# Side-chain substitutions in a nanobody against SecB

Target, the preprotein translocase subunit SecB of Limosilactobacillus reuteri: MVSSKGVEPKIKFTGYKVKKLTYGMKIELEKPDFQAKYALTTDKKGAEIEISINFRGKYHQKGQLILAGQFSLAEDLNDEEIKMFVSQNGVAMLYPYARTIVSVITSLDDSNVSVLPTLNFVDMLKRNNDE

Starting nanobody (VHH): QVQLVESGGGSVQPGESLRLSCQASGRIFGFFLMAWYRQAPGKQRELVARILGGEPLDYGDSAWGRFTISRDNTRNTVYLQMTSLNVEDTAVYYCNGVAFPDDLTYDSVEYWGRGTQVTVSS

Structure prediction before any mutation:
Amino acid sequence: MVSSKGVEPKIKFTGYKVKKLTYGMKIELEKPDFQAKYALTTDKKGAEIEISINFRGKYHQKGQLILAGQFSLAEDLNDEEIKMFVSQNGVAMLYPYARTIVSVITSLDDSNVSVLPTLNFVDMLKRNNDE
Amino acid sequence: QVQLVESGGGSVQPGESLRLSCQASGRIFGFFLMAWYRQAPGKQRELVARILGGEPLDYGDSAWGRFTISRDNTRNTVYLQMTSLNVEDTAVYYCNGVAFPDDLTYDSVEYWGRGTQVTVSS
């Protein structure tokens, strides 16, 4: 399998999911403020990386995000290589999503809020129907 | 064997700037999160800034707008650029990092430096 090692990726990101998201004024957070862990499938062809992030909002809110990424692994990796690709490449692929989620959640505290006008659908329908 | 070593602390006058550095060493698979915390006398340790990968993640309330966290291309050194310092910024500043330490664990480990003193006085 000559060229497959030089071309094919050793770790492939296949998806992610939010396992936990909390945010509010009276949230108690456990240390540490950041933790990561991973687990392998029995055949070592798959990995899940889990990131736990404590974060803070603009008005003293606190939050926690637990985000899990799913990955497939090349079959020719030993345990040290797996740890290397998971801890470096896998985390690097997953963390932008965690950053985006935290940014969106903390931006909800924007004091410059646009409020859509209240519409009276009965009046709108009545006007159209009254001829 | 993993070490975080802070440098760049010292005494400055109010309004001045300082740049702290933290260099990571040891046989690990890199620090994917690094941070600065500080502790003033008689106070609890508080977050100053965090960087995830190569991009700033968040800042503590006291640091917002005045301090910038950054990281070099190798990701072995993290910096804290502090501007407009005042006497309330006097504290020991600690480097913090999260990484996978060895081949036998599936959990990340948190590492701390010994701290560097920053003193702001006229």

The site on SecB comprised a strand (F34 to A39), the nearby loop residue P32 and helical residues between E80 and R99. Numbering is sequential along each chain and follows no antibody scheme. All structures and binding outcomes were computed, not measured. Each variant was built on the best design so far, called the parent sequence.

## 1. F29Y + G53Y + D103N + Y106W

Binder F29 lay against target K83 and M84, and binder Y106 packed and paired backbones with target Y38. Binder G53 and D103 grazed target Y95 and K83, respectively.

The predicted interface was worse than that of the parent sequence. No reliable pose emerged, so crowding by the larger rings is only a possible cause.

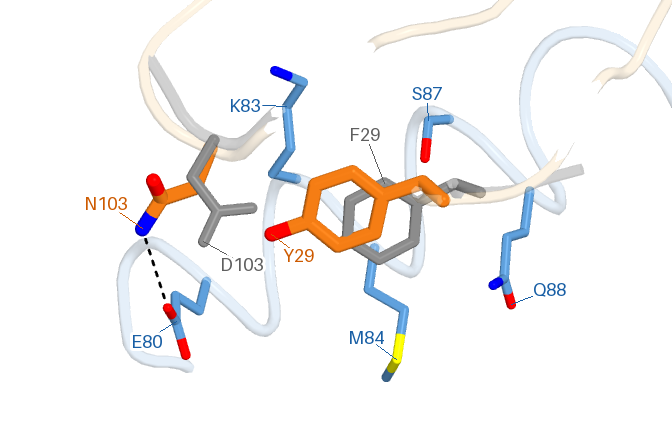
F29Y and D103N near target K83, M84 and Q88, with old side chains gray, new ones orange and target residues blue. Dashes in these pictures mark polar contacts in a single prediction; some don't hold up in repeat predictions, and the text doesn't count them.

## 2. G30L + V98E + D107P

Binder V98 rested on target F34. Binder G30 brushed target Q88, and binder D107 brushed target A36 and K37.

With these substitutions, binding was predicted to weaken. The variant could not be placed with confidence, and the contacts offered no clear explanation.

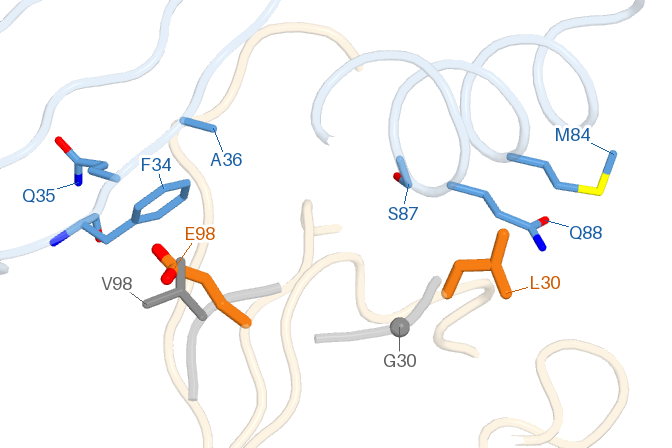
V98E and G30L with target F34, Q35 and Q88.

## 3. L52Y + L104H + Y106L

In CDR2, L52 contacted target F34 and Y95. In CDR3, L104 skimmed target K83, while Y106 lay along target Y38.

This variant was expected to underperform the parent sequence. Its pose was uncertain; tyrosine may have fitted poorly between the target rings, or losing the binder's ring at 106 may have mattered.

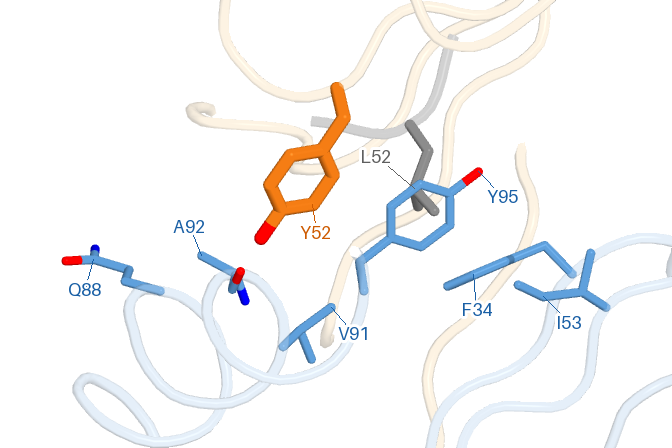
L52Y with target F34, V91 and Y95.

## 4. F32Y + L57Y + D58M + T105Q

Binder F32 sat against target F34, A36 and V91, and binder T105 made a backbone hydrogen bond to target K83. Binder L57 grazed target I53, as binder D58 did target F55 and R56.

The result was modelled as an inferior binder. No dependable pose was found, although a hydroxyl at 32 could plausibly be costly in such a nonpolar patch.

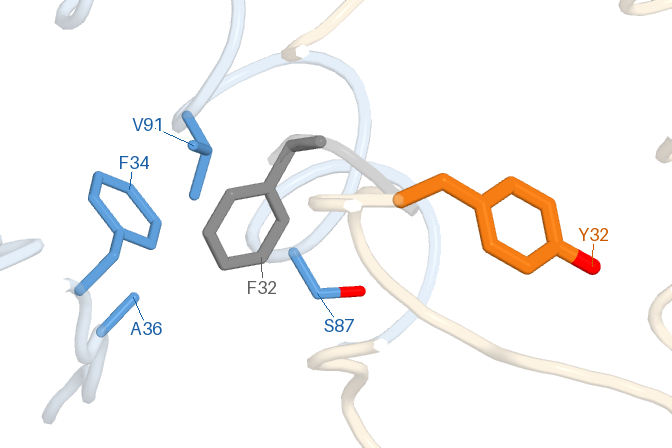
F32Y with target F34, A36, S87 and V91.

## 5. G30L + L52I + T105K + E110S

Binder L52 touched target F34 and Y95, and the binder's T105 backbone bonded to target K83. Binder G30 and E110 only just reached target Q88 and P32, respectively.

The computed interface was better, and this variant became the parent sequence. Binder I52 kept both aromatic partners, L30 met target Q88, and the K105 backbone bonded to target Y38. Binder F100 also gained target V86. Added packing probably helped, but no substitution was tested alone.

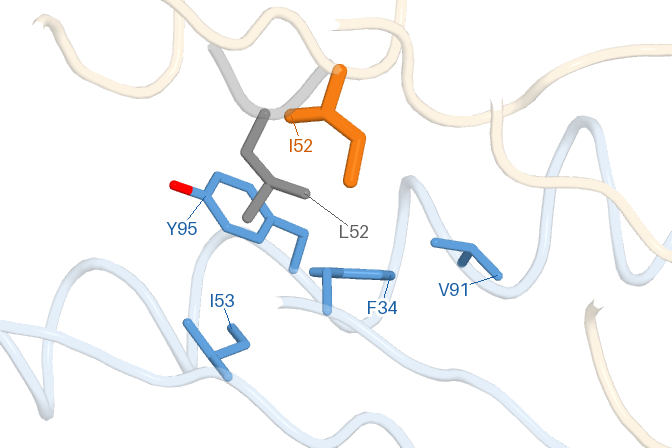
L52I with target F34, V91 and Y95.

## 6. V98E + P101G + L104P

All three positions lay in CDR3. Binder V98 and L104 lightly touched target F34 and K83, respectively, and the P101 backbone bonded to target K83.

Binding was predicted to improve greatly, and all three substitutions were carried forward. The pose shifted: binder P104 packed against target Y38 and paired with its backbone, while binder Y106 lost that pairing. Binder G101 kept the bond to target K83, but binder D102 lost its own. In CDR1, F29 gained target M84 and Q88 as L30 stopped packing on the latter. Exchanging a rigid proline for flexible glycine and adding proline further along may have shaped CDR3 to the strand.

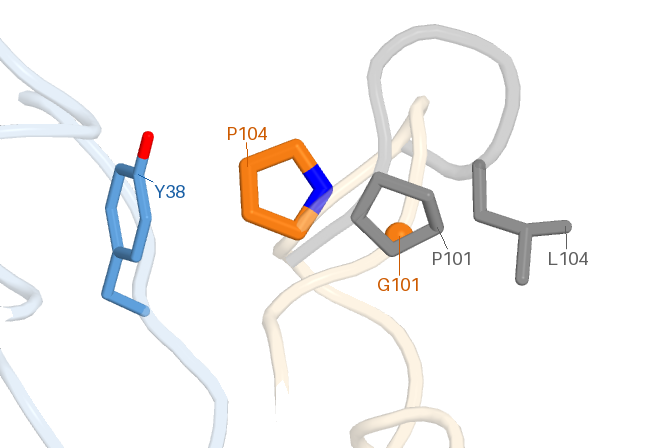
L104P and P101G with target Y38, the old binder laid onto the new pose.

## 7. R27Y + L33M + F100Q + P104V

Binder R27 formed a salt bridge with target E80, L33 contacted target F34, and P104 held target Y38. Binder F100 spanned target A36, K37, Y38, V86, S87 and V91.

The variant was predicted to fall far short of the parent sequence. It had no trustworthy pose. Removing both a charge pair and the ring bridging strand and helix was a likely cause.

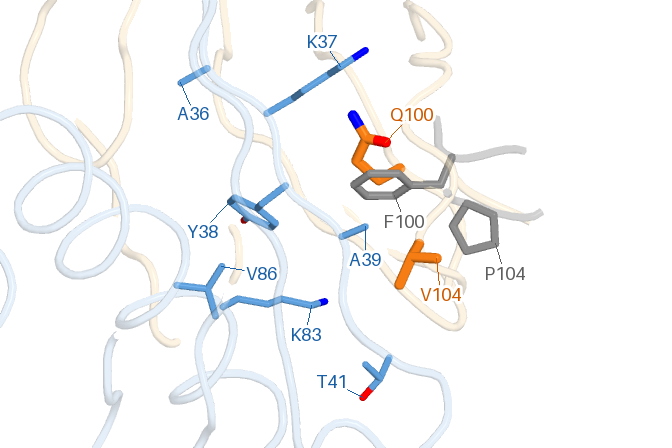
F100Q and P104V with target A36, Y38, K83 and V86.

## 8. R27K + F29I + F31W

In CDR1, R27 paired with target E80, and F29 lay on target M84 and Q88. The backbones of binder F29 and F31 both bonded to target Q88.

These substitutions gave a much poorer binder in the prediction. Its placement was unresolved. Charge and hydrophobic character were broadly preserved, suggesting that side-chain shape mattered in this loop.

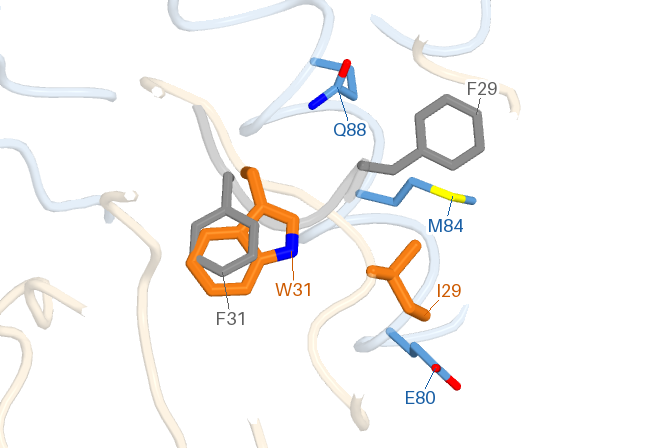
F29I and F31W with target E80, M84 and Q88, the variant laid onto the earlier pose.

## 9. L33I + L57H + F100R + P104F

Binder L33, L57 and P104 rested on target F34, Y95 and Y38, respectively. Binder F100 lay between the target's strand and helix.

The modelled interface was far worse than that of the parent sequence. No convincing pose resulted. Arginine may have suited the largely nonpolar surroundings of position 100 poorly, and losing proline may have loosened CDR3.

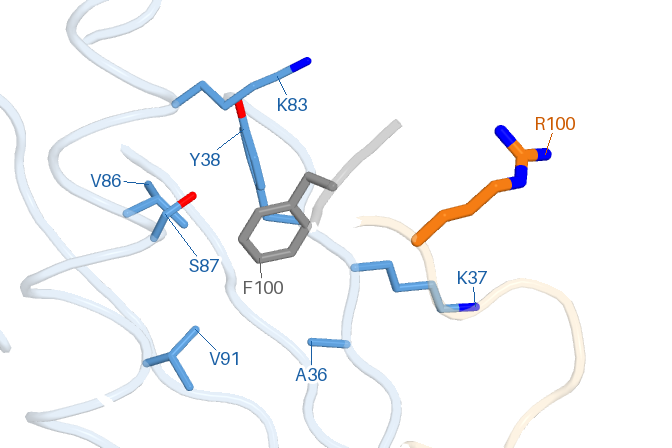
F100R with target A36, Y38, V86 and V91, the variant laid onto the earlier pose.

## 10. F29Y + I52P + F100Q

Binder F29 contacted target M84 and Q88, and I52 contacted target F34, V91, A92 and Y95. Binder F100 reached from target Y38 to V91.

With these changes, binding was expected to weaken sharply. The pose could not be settled. Glutamine probably sacrificed nonpolar packing, and proline may have distorted CDR2.

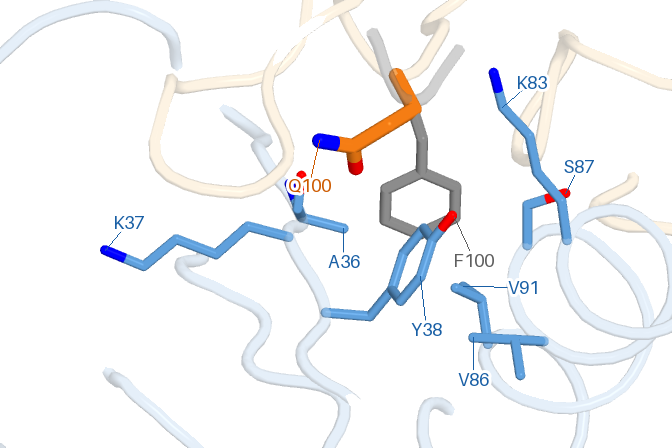
F100Q with target A36, Y38, V86 and V91.

## 11. I28L + D107P

Binder I28, in CDR1, grazed target Q88. Binder D107, in CDR3, leaned on target Q35.

The variant was predicted to outbind the parent sequence and replaced it. Both new residues touched the target only lightly. However, binder S108 and D102 gained backbone bonds to target Q35 and K83, respectively, and binder P104 gained packing on target K83. The benefit was therefore probably indirect, through loop shape.

The parent sequence now held G30L, V98E and D107P, which together had fared worse in variant 2. Their effect apparently depended on the surrounding sequence.

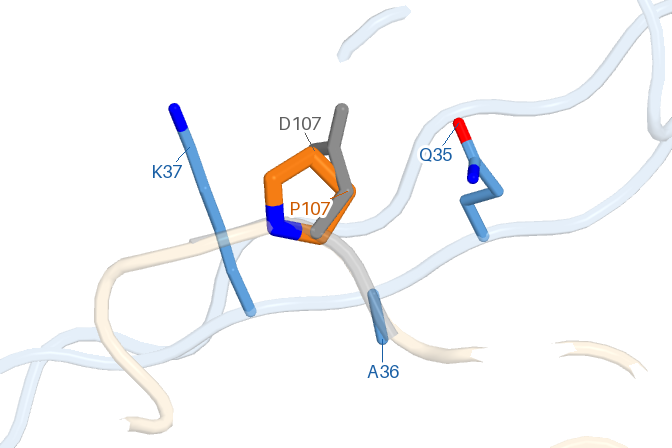
D107P with target Q35, A36 and K37.

## 12. F29H + G53K + L57P + D102G

Binder F29 engaged target M84 and Q88, G53 skimmed target Q88 and A92, and L57 lay on target Y95. The binder's D102 backbone bonded to target K83.

The computation indicated a far weaker binder. Binder H29, P57 and G102 kept little or no contact, and binder L30 and F31 lost their backbone bonds to the target. Binder K53 met target Q88 and binder E55 gained a salt bridge with target R99, but these gains apparently could not compensate.

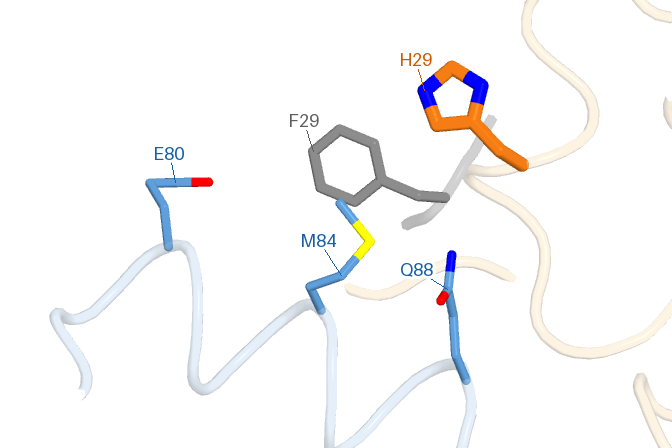
F29H with target E80, M84 and Q88.

## 13. I52L + E98I + P107D + S110E

Binder I52 sat among target F34, V91, A92 and Y95. Binder E98, P107 and S110 made only glancing contacts between target P32 and K37.

The predicted interface was much worse than that of the parent sequence. Binder L52 packed only against target A92 and Y95, although binder I98 picked up target F34. Binder D102 lost its bond to target K83, and binder P104 its packing there. Altered branching at 52 and a looser CDR3 may both have contributed.

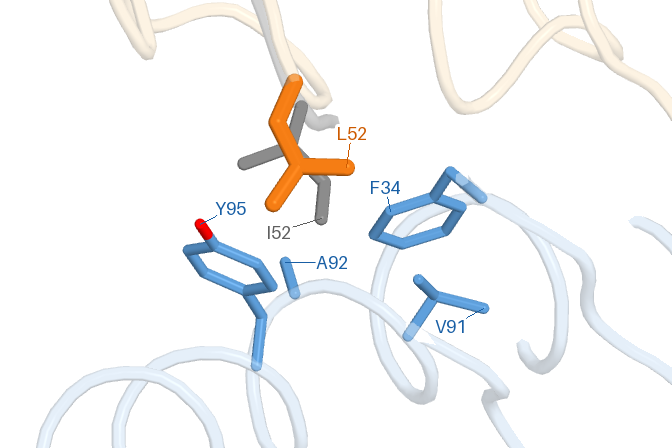
I52L with target F34, V91, A92 and Y95.

## 14. R27N + F100W

Binder R27 was paired with target E80. Binder F100 contacted the target strand as well as target K83, V86, S87 and V91.

With this pair introduced, predicted binding dropped steeply. Binder N27 lost the salt bridge. Binder W100 kept most partners and hydrogen-bonded to target S87, but no longer packed on target K83, while binder I52 lost target F34. The missing charge, the bulkier ring or both could have been responsible.

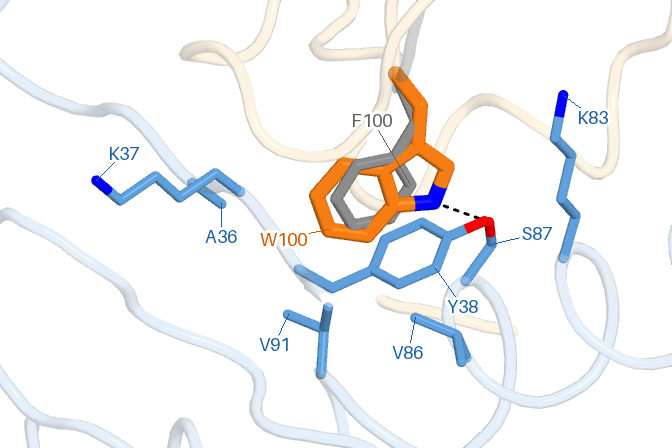
F100W with target Y38, K83, S87 and V91.

## 15. I52L + P104L + P107D + S108A

Binder I52 bridged target F34 and Y95, P104 held target Y38 and K83, and P107 brushed the strand. Binder S108 hydrogen-bonded to target Q35 and A36.

The variant was expected to underperform the parent sequence by a wide margin. It lacked a reliable pose; removing two prolines and the serine hydroxyl may have undermined pairing with the strand.

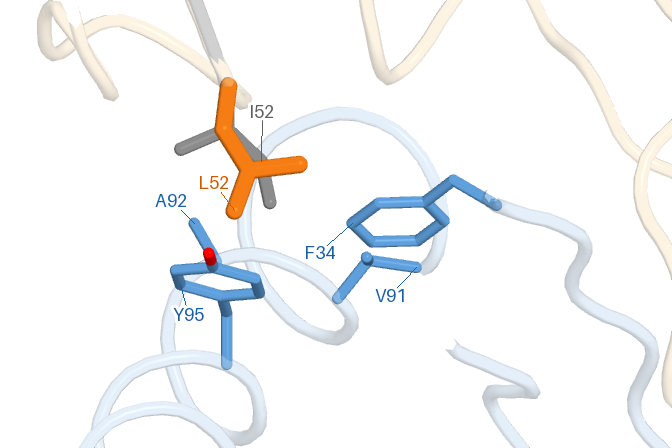
I52L with target F34, V91, A92 and Y95, the variant laid onto the earlier pose.

## Resulting design

Variant 11 was the best overall, with predicted binding far better than at the start. It carried I28L + G30L + L52I + V98E + P101G + L104P + T105K + D107P + E110S.

Final sequence: QVQLVESGGGSVQPGESLRLSCQASGRLFLFFLMAWYRQAPGKQRELVARIIGGEPLDYGDSAWGRFTISRDNTRNTVYLQMTSLNVEDTAVYYCNGEAFGDDPKYPSVSYWGRGTQVTVSS

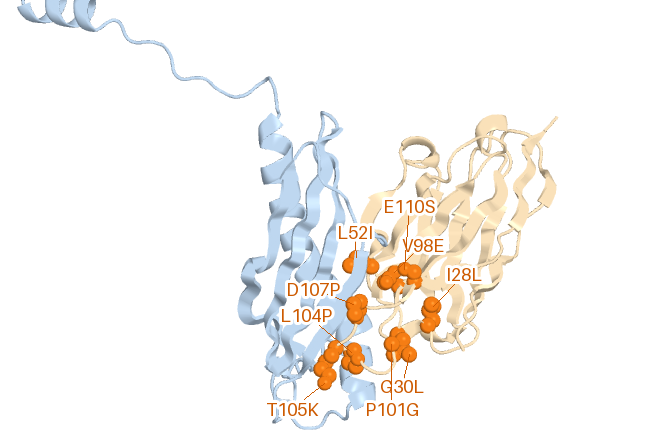
The whole final complex, with the target pale blue, the binder pale orange and side chains that differ from the start as orange spheres.

## What the predictions favored

The predictions favored a nonpolar center on the binder: phenylalanine at 100 between the target's strand and helix, F32, L33 and isoleucine at 52 around target F34, and L57 on target Y95. In CDR1, they favored arginine at 27 opposite target E80, phenylalanine at 29 on target M84, and backbone bonds to target S87 and Q88.

CDR3 did best with glycine at 101 and prolines at 104 and 107. In that loop, binder P104 and K105 paired with the backbone of target Y38, and binder S108 with that of target A36.

Because substitutions always came in groups, the warnings are inferences. The predictions disfavored polar, charged or larger residues at binder position 100, replacement of binder R27 or F29, proline at 52 or 57, and removal of the prolines at 104 and 107.